# Interface substitutions in a minibinder for an actinomycete oxidase-family protein

## The starting design

The target is a pyridoxamine 5'-phosphate oxidase family protein from Actinomycetes, possibly a single domain of it, and the binder is a 66-residue minibinder. All structures and binding outcomes described here are computed, and none has been tested by experiment.

Target sequence: MTDTITSSAPTAVHRATARALTDCMREFLAAHQHLVLATTNPDGTVHAVPYLYTFDGTGFLVATTSAGRTGRNIAAHPNATVTVDDRQAVGWVSGTGPARLVRGPQARALNERIYRTWMTEEGVAVVGRALAEVEDITIVVTPVRWRAWDMASTVVPYLVQAGIPMDQPGRWFR

Starting design: SFKEVVKKLLEEGPPEQNKLVLAAAFVLFTLIYDIDDPEEKRKLSESHEKTHEEYGEQKRKEALSS

Folding the sequences together gives this model.
């Protein structure tokens, strides 16, 4: 009847609980432009690089070139983790799963769409001129495991219930 | 250094040009720094620098003709 609150309520509030992608997570991903992409080096250490991305409802699309270590890491070990975080709202979404590379003219088109999420058409053209002689690659990460957390939906309601004033957020954070 | 050139352009340019310079710098430097091979890294670095020079020249020409 009421034993659920005693057994796991505070832990469940503070943990990422999403096994699947939710609408809140989709909205979060649509509102952001950068992720950190983690791949595996040949020696087993982690290689992590920030990138622009788009999310197409199933996978993360990340713009890069064939000359980079990140693309070579995925070619050798086709699994990756991405994390999108928001330092202002204090929240994040992370996904882990298979990774693959798209090459050729399709990759150029995908990469320009990714750049447009953050840049004007003039900016996309400037970047395109700089990249004219390199091979574009689009990285596609399709998560099979998701994690997400945000302060506003997990911790803030608990603090309000405990009587902590939320009109002064600086009392808790610098 | 290129970092110092970008800083000077941001100080001297109009706000919309500054956004373009910053966005292009993030994209291109991130790609450049992920390259292990020194020759390929140098090639993309030179292409980036040339593109910025050409963009600046084009904007000066547009300003003079207005």
């Amino acid at each position: 009847m009421t034993d659920t609150i005693t057994s796991s309520a505070p832990t469940a509030v503070h943990r990422a609980t999403a096994r699947a992608l939710t609408d809140c997570m989709r909205e979060f991903l649509a509102a952001h432009q950068h992720l950190v992409l983690a791949t595996t080096n040949p020696d087993g250490t982690v290689h992590a690089v920030p990138y622009l991305y788009t999310f197409d409802g199933t996978g993360f699309l990340v713009a890069t070139t064939s000359a980079g270590r990140t693309g070579r890491n995925i070619a050798a070990h086709p699994n990756a983790t991405v994390t999108v975080d928001d330092r202002q709202a204090v929240g994040w979404v992370s996904g882990t799963g298979p990774a693959r590379l798209v090459r050729g003219p399709q990759a150029r088109a995908l990469n320009e769409r990714i750049y447009r999420t953050w840049m004007t058409e003039e900016g996309v053209a400037v970047v395109g001129r700089a990249l004219a002689e390199v091979e574009d690659i689009t990285i596609v990460v399709t998560p099979v495991r998701w994690r997400a957390w945000d302060m506003a939906s997990t911790v803030v309601p608990y603090l309000v219930q405990a009587g902590i004033p939320m009109d002064q957020p600086g009392r808790w954070f610098r | 250094s290129f970092k110092e050139v970008v800083k000077k352009l941001l100080e001297e340019g109009p706000p919309e040009q500054n956004k373009l310079v910053l966005a292009a710098a993030f994209v291109l430097f991130t790609l450049i720094y992920d390259i292990d091979d020194p020759e390929e890294k140098r090639k993309l670095s030179e292409s980036h620098e040339k593109t910025h020079e050409e963009y600046g020249e084009q904007k000066r020409k547009e300003a003079l003709s207005s």

The binder meets the target through its second and third helices and the loop between them. Helix 2 lays Leu20, Ala23, Phe26, Val27, Leu28 and Leu31 against a largely nonpolar surface that includes target Tyr115, Trp118, Met119, Val127 and Leu131. At the end of this helix, Asp34 hydrogen-bonds to target His47, Tyr51, Arg69 and Thr70, and nearby Asp36 forms salt bridges with target Arg69 and Arg72. Helix 3 runs along the target helix that carries Glu122, Val126 and Ala130.

Each mutant is compared with the parent sequence, meaning the best design up to that point.

## Helix 3 beside target Ala130

The first substitution is Ser47 to Met, at a helix 3 serine that hydrogen-bonds to the backbone of target Ala130. Computed binding goes down. The model cannot place this mutant reliably, so there are no new contacts to explain the loss.

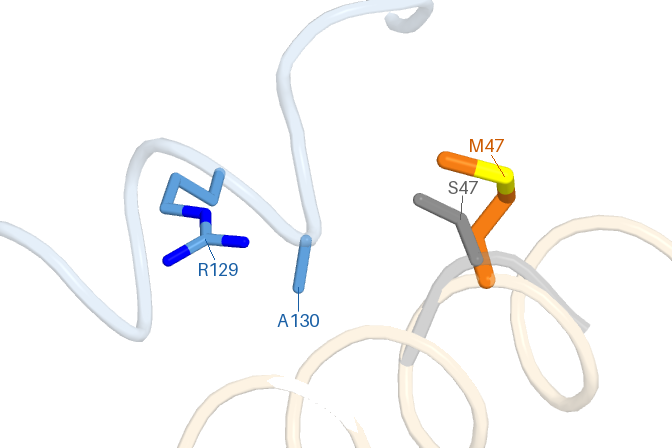
Ser47 to Met beside target Arg129 and Ala130, with the old side chain in gray, the new one in orange and target residues in blue. Dashes in these pictures mark polar contacts in a single prediction; a bond that most other predictions lack is treated as absent in the text.

Ser47 to Pro replaces the same hydrogen-bonding serine. The predicted loss is large, and again no dependable complex emerges. Proline lacks the amide hydrogen that a helical backbone uses, so it probably distorts helix 3.

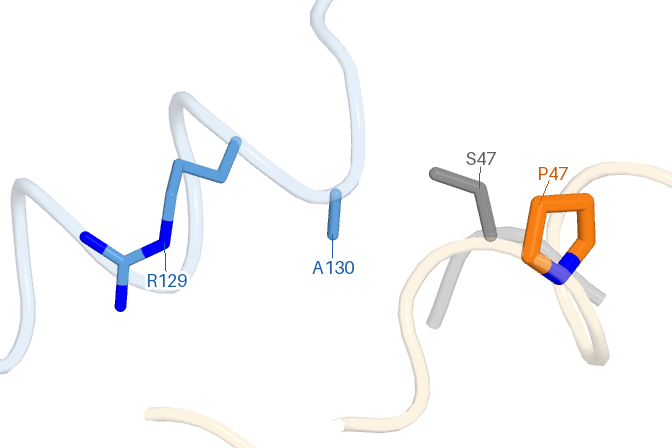
Ser47 to Pro, with target Arg129 and Ala130.

## The nonpolar face of helix 2

Leu31 to Asn changes a helix 2 residue that rests against target Thr64, Thr65 and Leu131. This mutant is less likely to bind, by the model, and its position on the target is uncertain. A shorter, polar amide would plausibly fill the space poorly and be costly to remove from water.

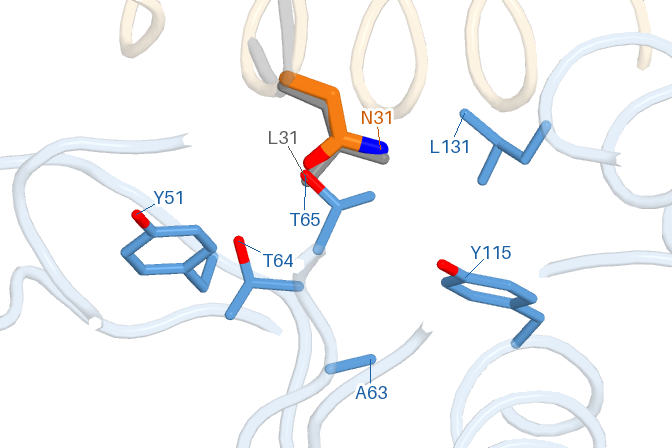
Leu31 to Asn among target Tyr51, Ala63, Thr64, Thr65, Tyr115 and Leu131.

Another mutant combines Ala24 to Gln, Phe26 to Leu, Ile35 to Leu and Glu40 to Asp. In the parent, Ala24 grazes target Met119, Val126 and Val127, while Phe26 lies against target His34 and Trp118. Loop residue Ile35 contacts target Ala67, which Glu40 of helix 3 only brushes. The combination underperforms in silico and yields no trustworthy structure. Glutamine may be too large and polar for position 24, but the effects cannot be separated.

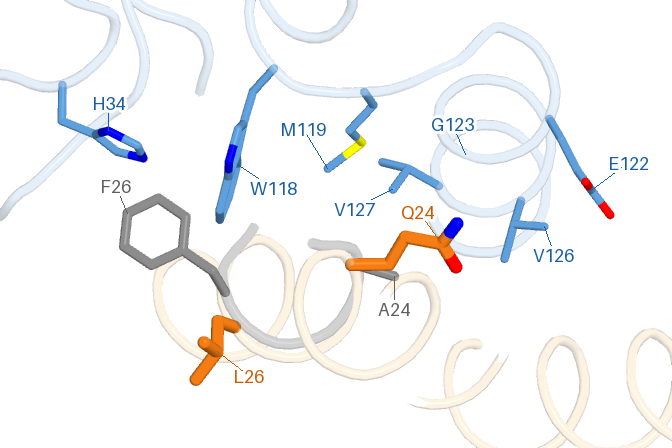
Ala24 to Gln and Phe26 to Leu, with target His34, Trp118, Met119, Glu122, Val126 and Val127.

## Helix 3 and its neighbors on helix 2

His48 to Ser alters a helix 3 residue in only slight contact with target Ala130. Predicted binding is much stronger, and the mutant becomes the parent sequence. Ser48 is just as peripheral, but neighboring Ser47 now sits snugly against Ala130, while binder Tyr55 loses its hydrogen bond to target Glu122. Removing a bulky ring may let the helix settle, although these small shifts do not account for so large a gain.

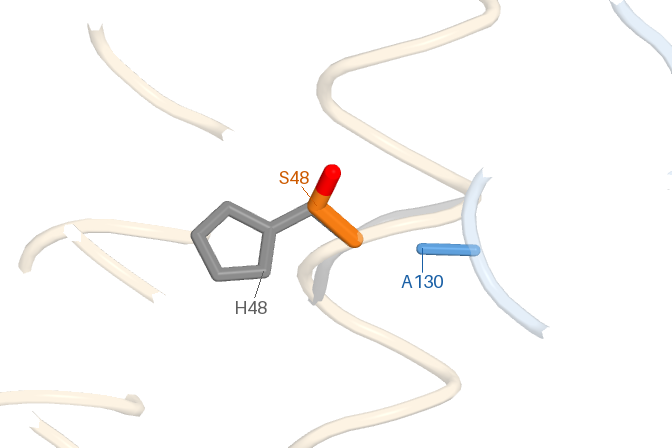
His48 to Ser next to target Ala130.

Phe26 to Tyr, Leu31 to Arg, Lys43 to Arg and Lys59 to Glu are introduced together. Phe26 contacts target His34 and Trp118, and Leu31 contacts target Thr64, Thr65 and Leu131. On helix 3, Lys43 skims target Glu133 and Lys59 forms a salt bridge with target Glu122. Computed binding goes down sharply, with no well-defined complex. Burying a charge at position 31 and placing an acid opposite Glu122 are both plausible causes, though neither is isolated.

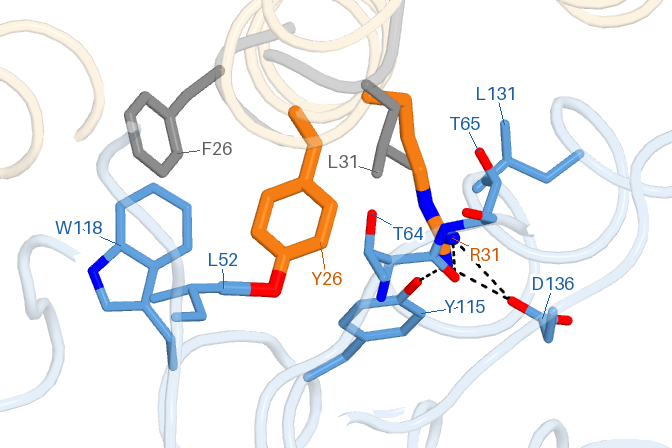
Leu31 to Arg and Phe26 to Tyr, with target Leu52, Thr64, Thr65, Tyr115, Trp118 and Leu131.

Thr51 to Val exchanges a hydroxyl for a methyl group where helix 3 meets target Val126 and Ala130. Predicted binding is essentially unchanged, and the parent stays. Valine keeps both contacts and adds target Arg129, while Ser47 loses its close fit against Ala130. The similar shapes of threonine and valine probably make them nearly interchangeable here.

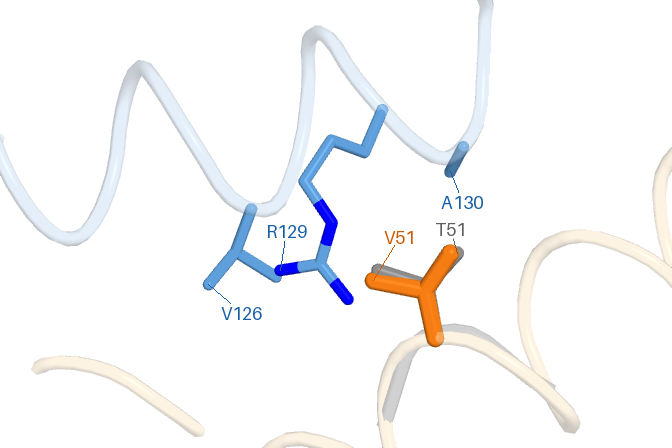
Thr51 to Val facing target Val126, Arg129 and Ala130.

Ser47 to Lys removes a serine that now both leans on target Ala130 and hydrogen-bonds to its backbone. The mutant performs about as well as the parent in silico and is not adopted. Lysine retains the packing without the hydrogen bond, and binder Val27 gains a contact with target Met119. That bond therefore appears dispensable, at least with Ser48 present, and its removal may not be why methionine fared poorly.

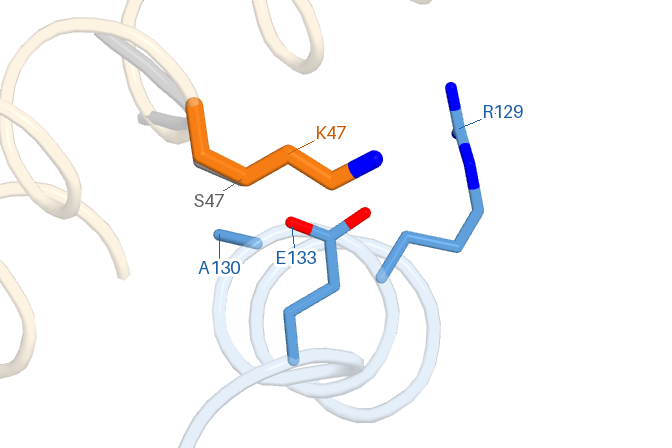
Ser47 to Lys near target Arg129, Ala130 and Glu133.

## Around target Leu131 and the binder loop

Val27 to Ala, Leu28 to Ile, Leu31 to Ile and Leu44 to Phe reshape the binder's central nonpolar patch. Val27 contacts target Tyr115 and Val127, Leu28 contacts target Ala130, and Leu31 contacts target Thr64 and Thr65; all three leucines also meet target Leu131. The result is a large predicted loss, with no reliable binding mode. Since every replacement is nonpolar, side-chain size and branching seem to matter somewhere in this patch.

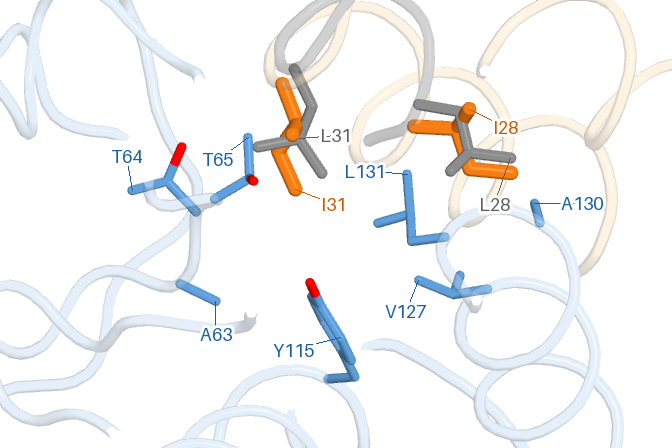
Leu31 to Ile and Leu28 to Ile, with target Thr64, Thr65, Tyr115, Val127, Ala130 and Leu131.

Lys43 to Pro affects a helix 3 residue with only a glancing contact to target Glu133. The mutant is far less likely to bind, by the model, which finds no convincing placement for it. Because the lysine touches so little, disruption of the helix by proline is the likelier cause.

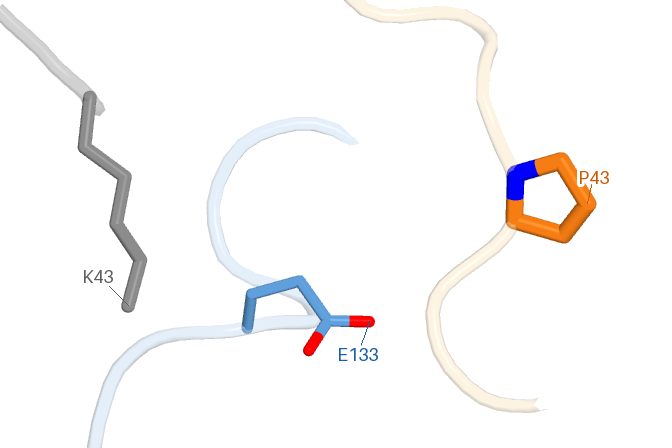
Lys43 to Pro, laid onto the parent's pose near target Glu133.

A further mutant carries Phe26 to Gln, Leu28 to Pro, Leu31 to Met and Glu40 to Arg. The original residues touch, respectively, target His34 and Trp118; Ala130 and Leu131; Thr64, Thr65 and Leu131; and, faintly, Ala67. Predicted binding is much weaker, and the complex is poorly defined. A proline within helix 2 is the leading suspect, but the other substitutions may contribute.

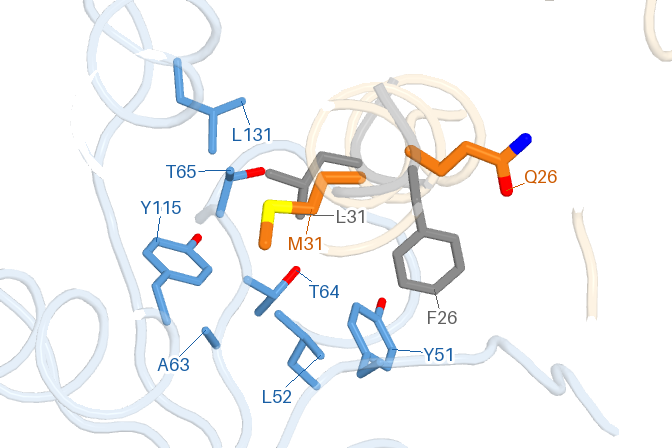
Leu31 to Met and Phe26 to Gln, with target Tyr51, Leu52, Thr64, Thr65, Tyr115 and Leu131.

Val27 to Ala and Leu28 to Ile are next combined with Asp34 to Ile and Asp36 to Asn. Val27 meets target Tyr115 and Val127, and Leu28 meets target Ala130 and Leu131. Asp34 hydrogen-bonds to target His47, Tyr51, Arg69 and Thr70, while Asp36 pairs with target Arg69 and Arg72. This mutant underperforms badly in silico and gives no credible structure. Isoleucine cannot make side-chain hydrogen bonds and asparagine cannot form salt bridges, yet the nonpolar substitutions, shared with an earlier large loss, could also be responsible.

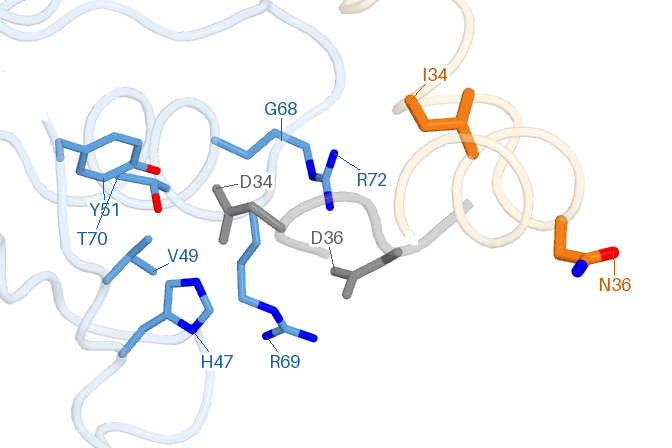
Asp34 to Ile and Asp36 to Asn, laid onto the parent's pose by target His47, Tyr51, Arg69, Thr70 and Arg72.

## The two ends of helix 2

Leu20 to Val shortens a side chain near the start of helix 2 that contacts target Glu122 and Gly123. Computed binding goes up, making this the new parent sequence. Val20 touches only Glu122, but binder Ala24 now meets target Val126, Val27 reaches target Met119, and Tyr55 regains its hydrogen bond to Glu122. Ser47 loses its packing against target Ala130. The smaller residue may allow helix 2 to sit closer.

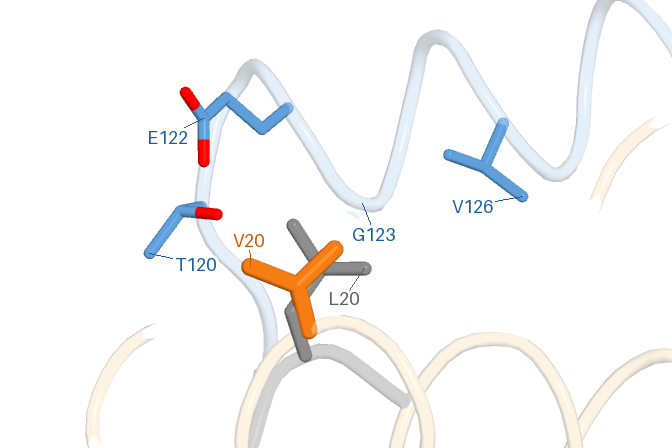
Leu20 to Val beside target Thr120, Glu122, Gly123 and Val126.

Phe26 to Leu, Asp34 to Glu, Glu40 to Asp and Leu44 to Ile each preserve the general chemistry of the original residue. Phe26 lies against target His34 and Trp118, Asp34 bonds to target His47, Tyr51, Arg69 and Thr70, Glu40 brushes target Ala67, and Leu44 contacts target Leu131. Together they give a predicted loss.

Glu34 keeps most of the hydrogen bonds and reaches target Val49, but loses the bond to target His47. Leu26 only grazes Trp118, Asp40 rests on Ala67, and Ile44 shifts from Leu131 to target Val134. Binder Thr30 and Leu31 also lose contact with target Tyr51 and Thr65, respectively. The longer acid may ease this end of the helix away from the target, although it is not tested alone.

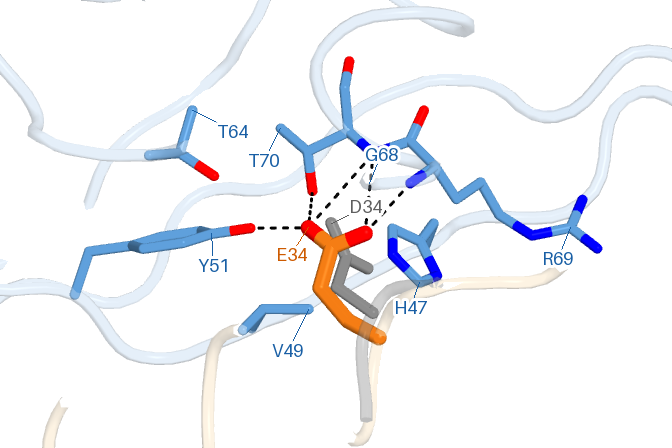
Asp34 to Glu among target His47, Val49, Tyr51, Thr64, Gly68, Arg69 and Thr70.

## Near target His34, Val126 and Glu133

One mutant joins Phe26 to Tyr with three helix 3 substitutions: Thr51 to Val, His52 to Phe and Ser65 to Ala. Phe26 contacts target His34 and Trp118, Thr51 contacts target Arg129 and Ala130, His52 lightly touches target Val126, and Ser65 has no persistent contact. The mutant outperforms the parent in silico, and all four substitutions are carried forward.

Tyr26 keeps the ring contacts and adds a hydrogen bond to target His34. Val51 and Phe52 both press against Val126, while Ala65 remains clear of the target. Better nonpolar coverage of Val126 is a reasonable explanation, but no single substitution can take the credit, and Val51 alone was neutral in an earlier parent.

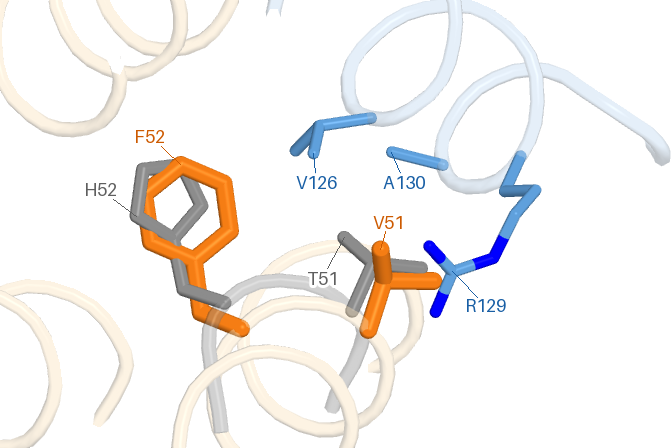
Thr51 to Val and His52 to Phe opposite target Val126, Arg129 and Ala130.

Lys43 to Ala trims a side chain that, in this parent, has no lasting contact with the target. Computed binding holds level, so the lysine is retained. Alanine makes no steady contact either, and the salt bridge to target Arg72 passes from binder Asp36 to Glu40. Tolerance of alanine supports the idea that proline harmed this position through the backbone.

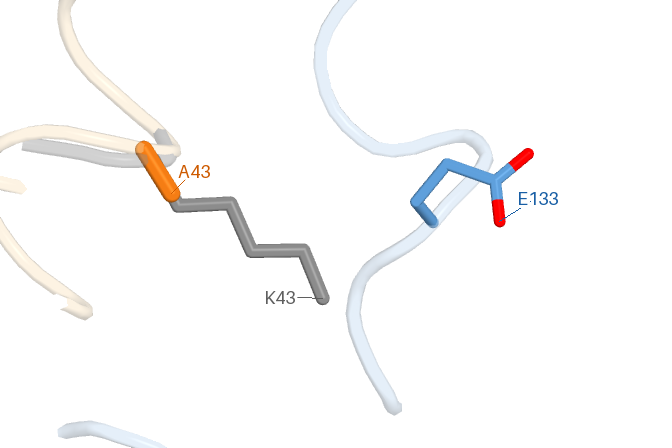
Lys43 to Ala, with target Glu133.

Val51 to Trp places a large ring where the binder meets target Val126, Arg129 and Ala130. Predicted binding is weaker. Tryptophan keeps Arg129 and Ala130 but loses Val126. Tyr26 also loses its hydrogen bond to target His34, and Tyr55 its packing against target Glu122. The ring is probably too bulky for a site that accepts threonine or valine.

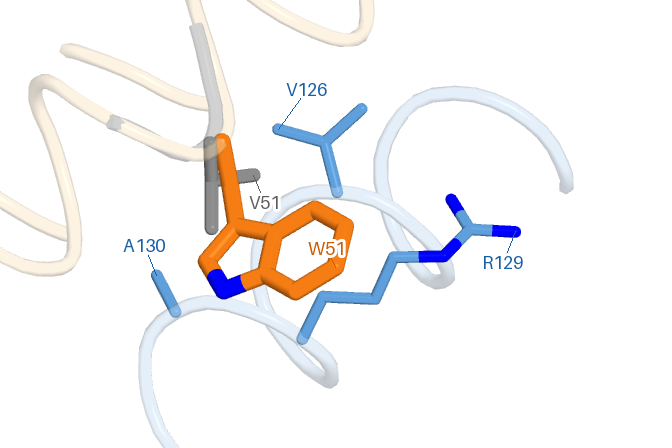
Val51 to Trp against target Val126, Arg129 and Ala130.

Tyr26 to Val removes the ring that contacts target Trp118 and hydrogen-bonds to target His34. The mutant is about as likely to bind, by the model, and the parent is kept. Val26 merely brushes Trp118, binder Ala23 gains a backbone hydrogen bond to that tryptophan, and Asp36 loses its salt bridge with target Arg72. The ring and its hydroxyl thus appear unnecessary in this background, which argues against Tyr26 as the main source of the earlier gain.

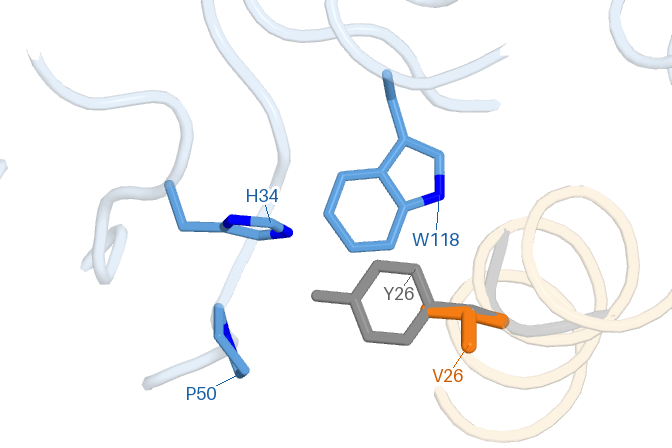
Tyr26 to Val near target His34, Pro50 and Trp118.

## The resulting interface

The best design carries Leu20 to Val, Phe26 to Tyr, His48 to Ser, Thr51 to Val, His52 to Phe and Ser65 to Ala. Its predicted binding is much stronger than that of the starting design, and its interface is modelled with confidence.

Final design: SFKEVVKKLLEEGPPEQNKVVLAAAYVLFTLIYDIDDPEEKRKLSESSEKVFEEYGEQKRKEALAS

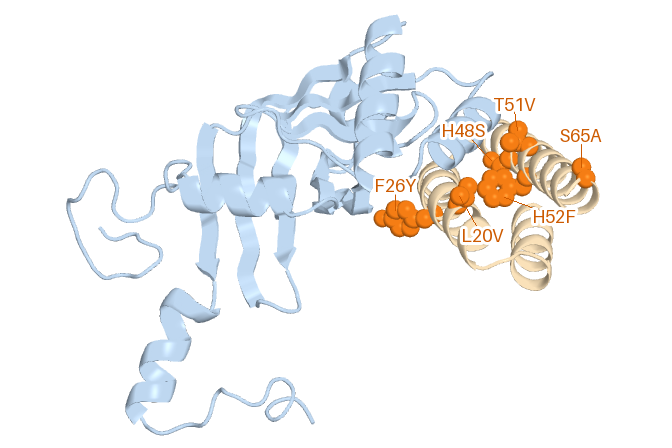
The final complex, with the target in pale blue, the binder in pale orange and side chains that differ from the start as orange spheres.

The predictions favor a closely fitted nonpolar center, with binder Val27, Leu28, Leu31 and Leu44 covering target Tyr115, Val127 and Leu131. They also favor keeping Asp34 in its hydrogen-bond network, Asp36 by target Arg69, and Tyr55 and Lys59 by target Glu122. Of these positions, only 31 is tested alone, so support for the rest comes from contacts and combined substitutions.

Along the target helix from Glu122 to Ala130, the model prefers compact side chains: valine at binder position 20, serine at 48, and valine or threonine at 51. Phenylalanine at 52 fits against target Val126 as part of a favorable combination. There is more latitude at position 26 (tyrosine or valine), 43 (lysine or alanine) and 47 (serine or lysine, though methionine fared worse in the starting design). The predictions argue against proline in the binding helices, a polar residue at position 31, tryptophan at 51, and reshaping several central side chains at once.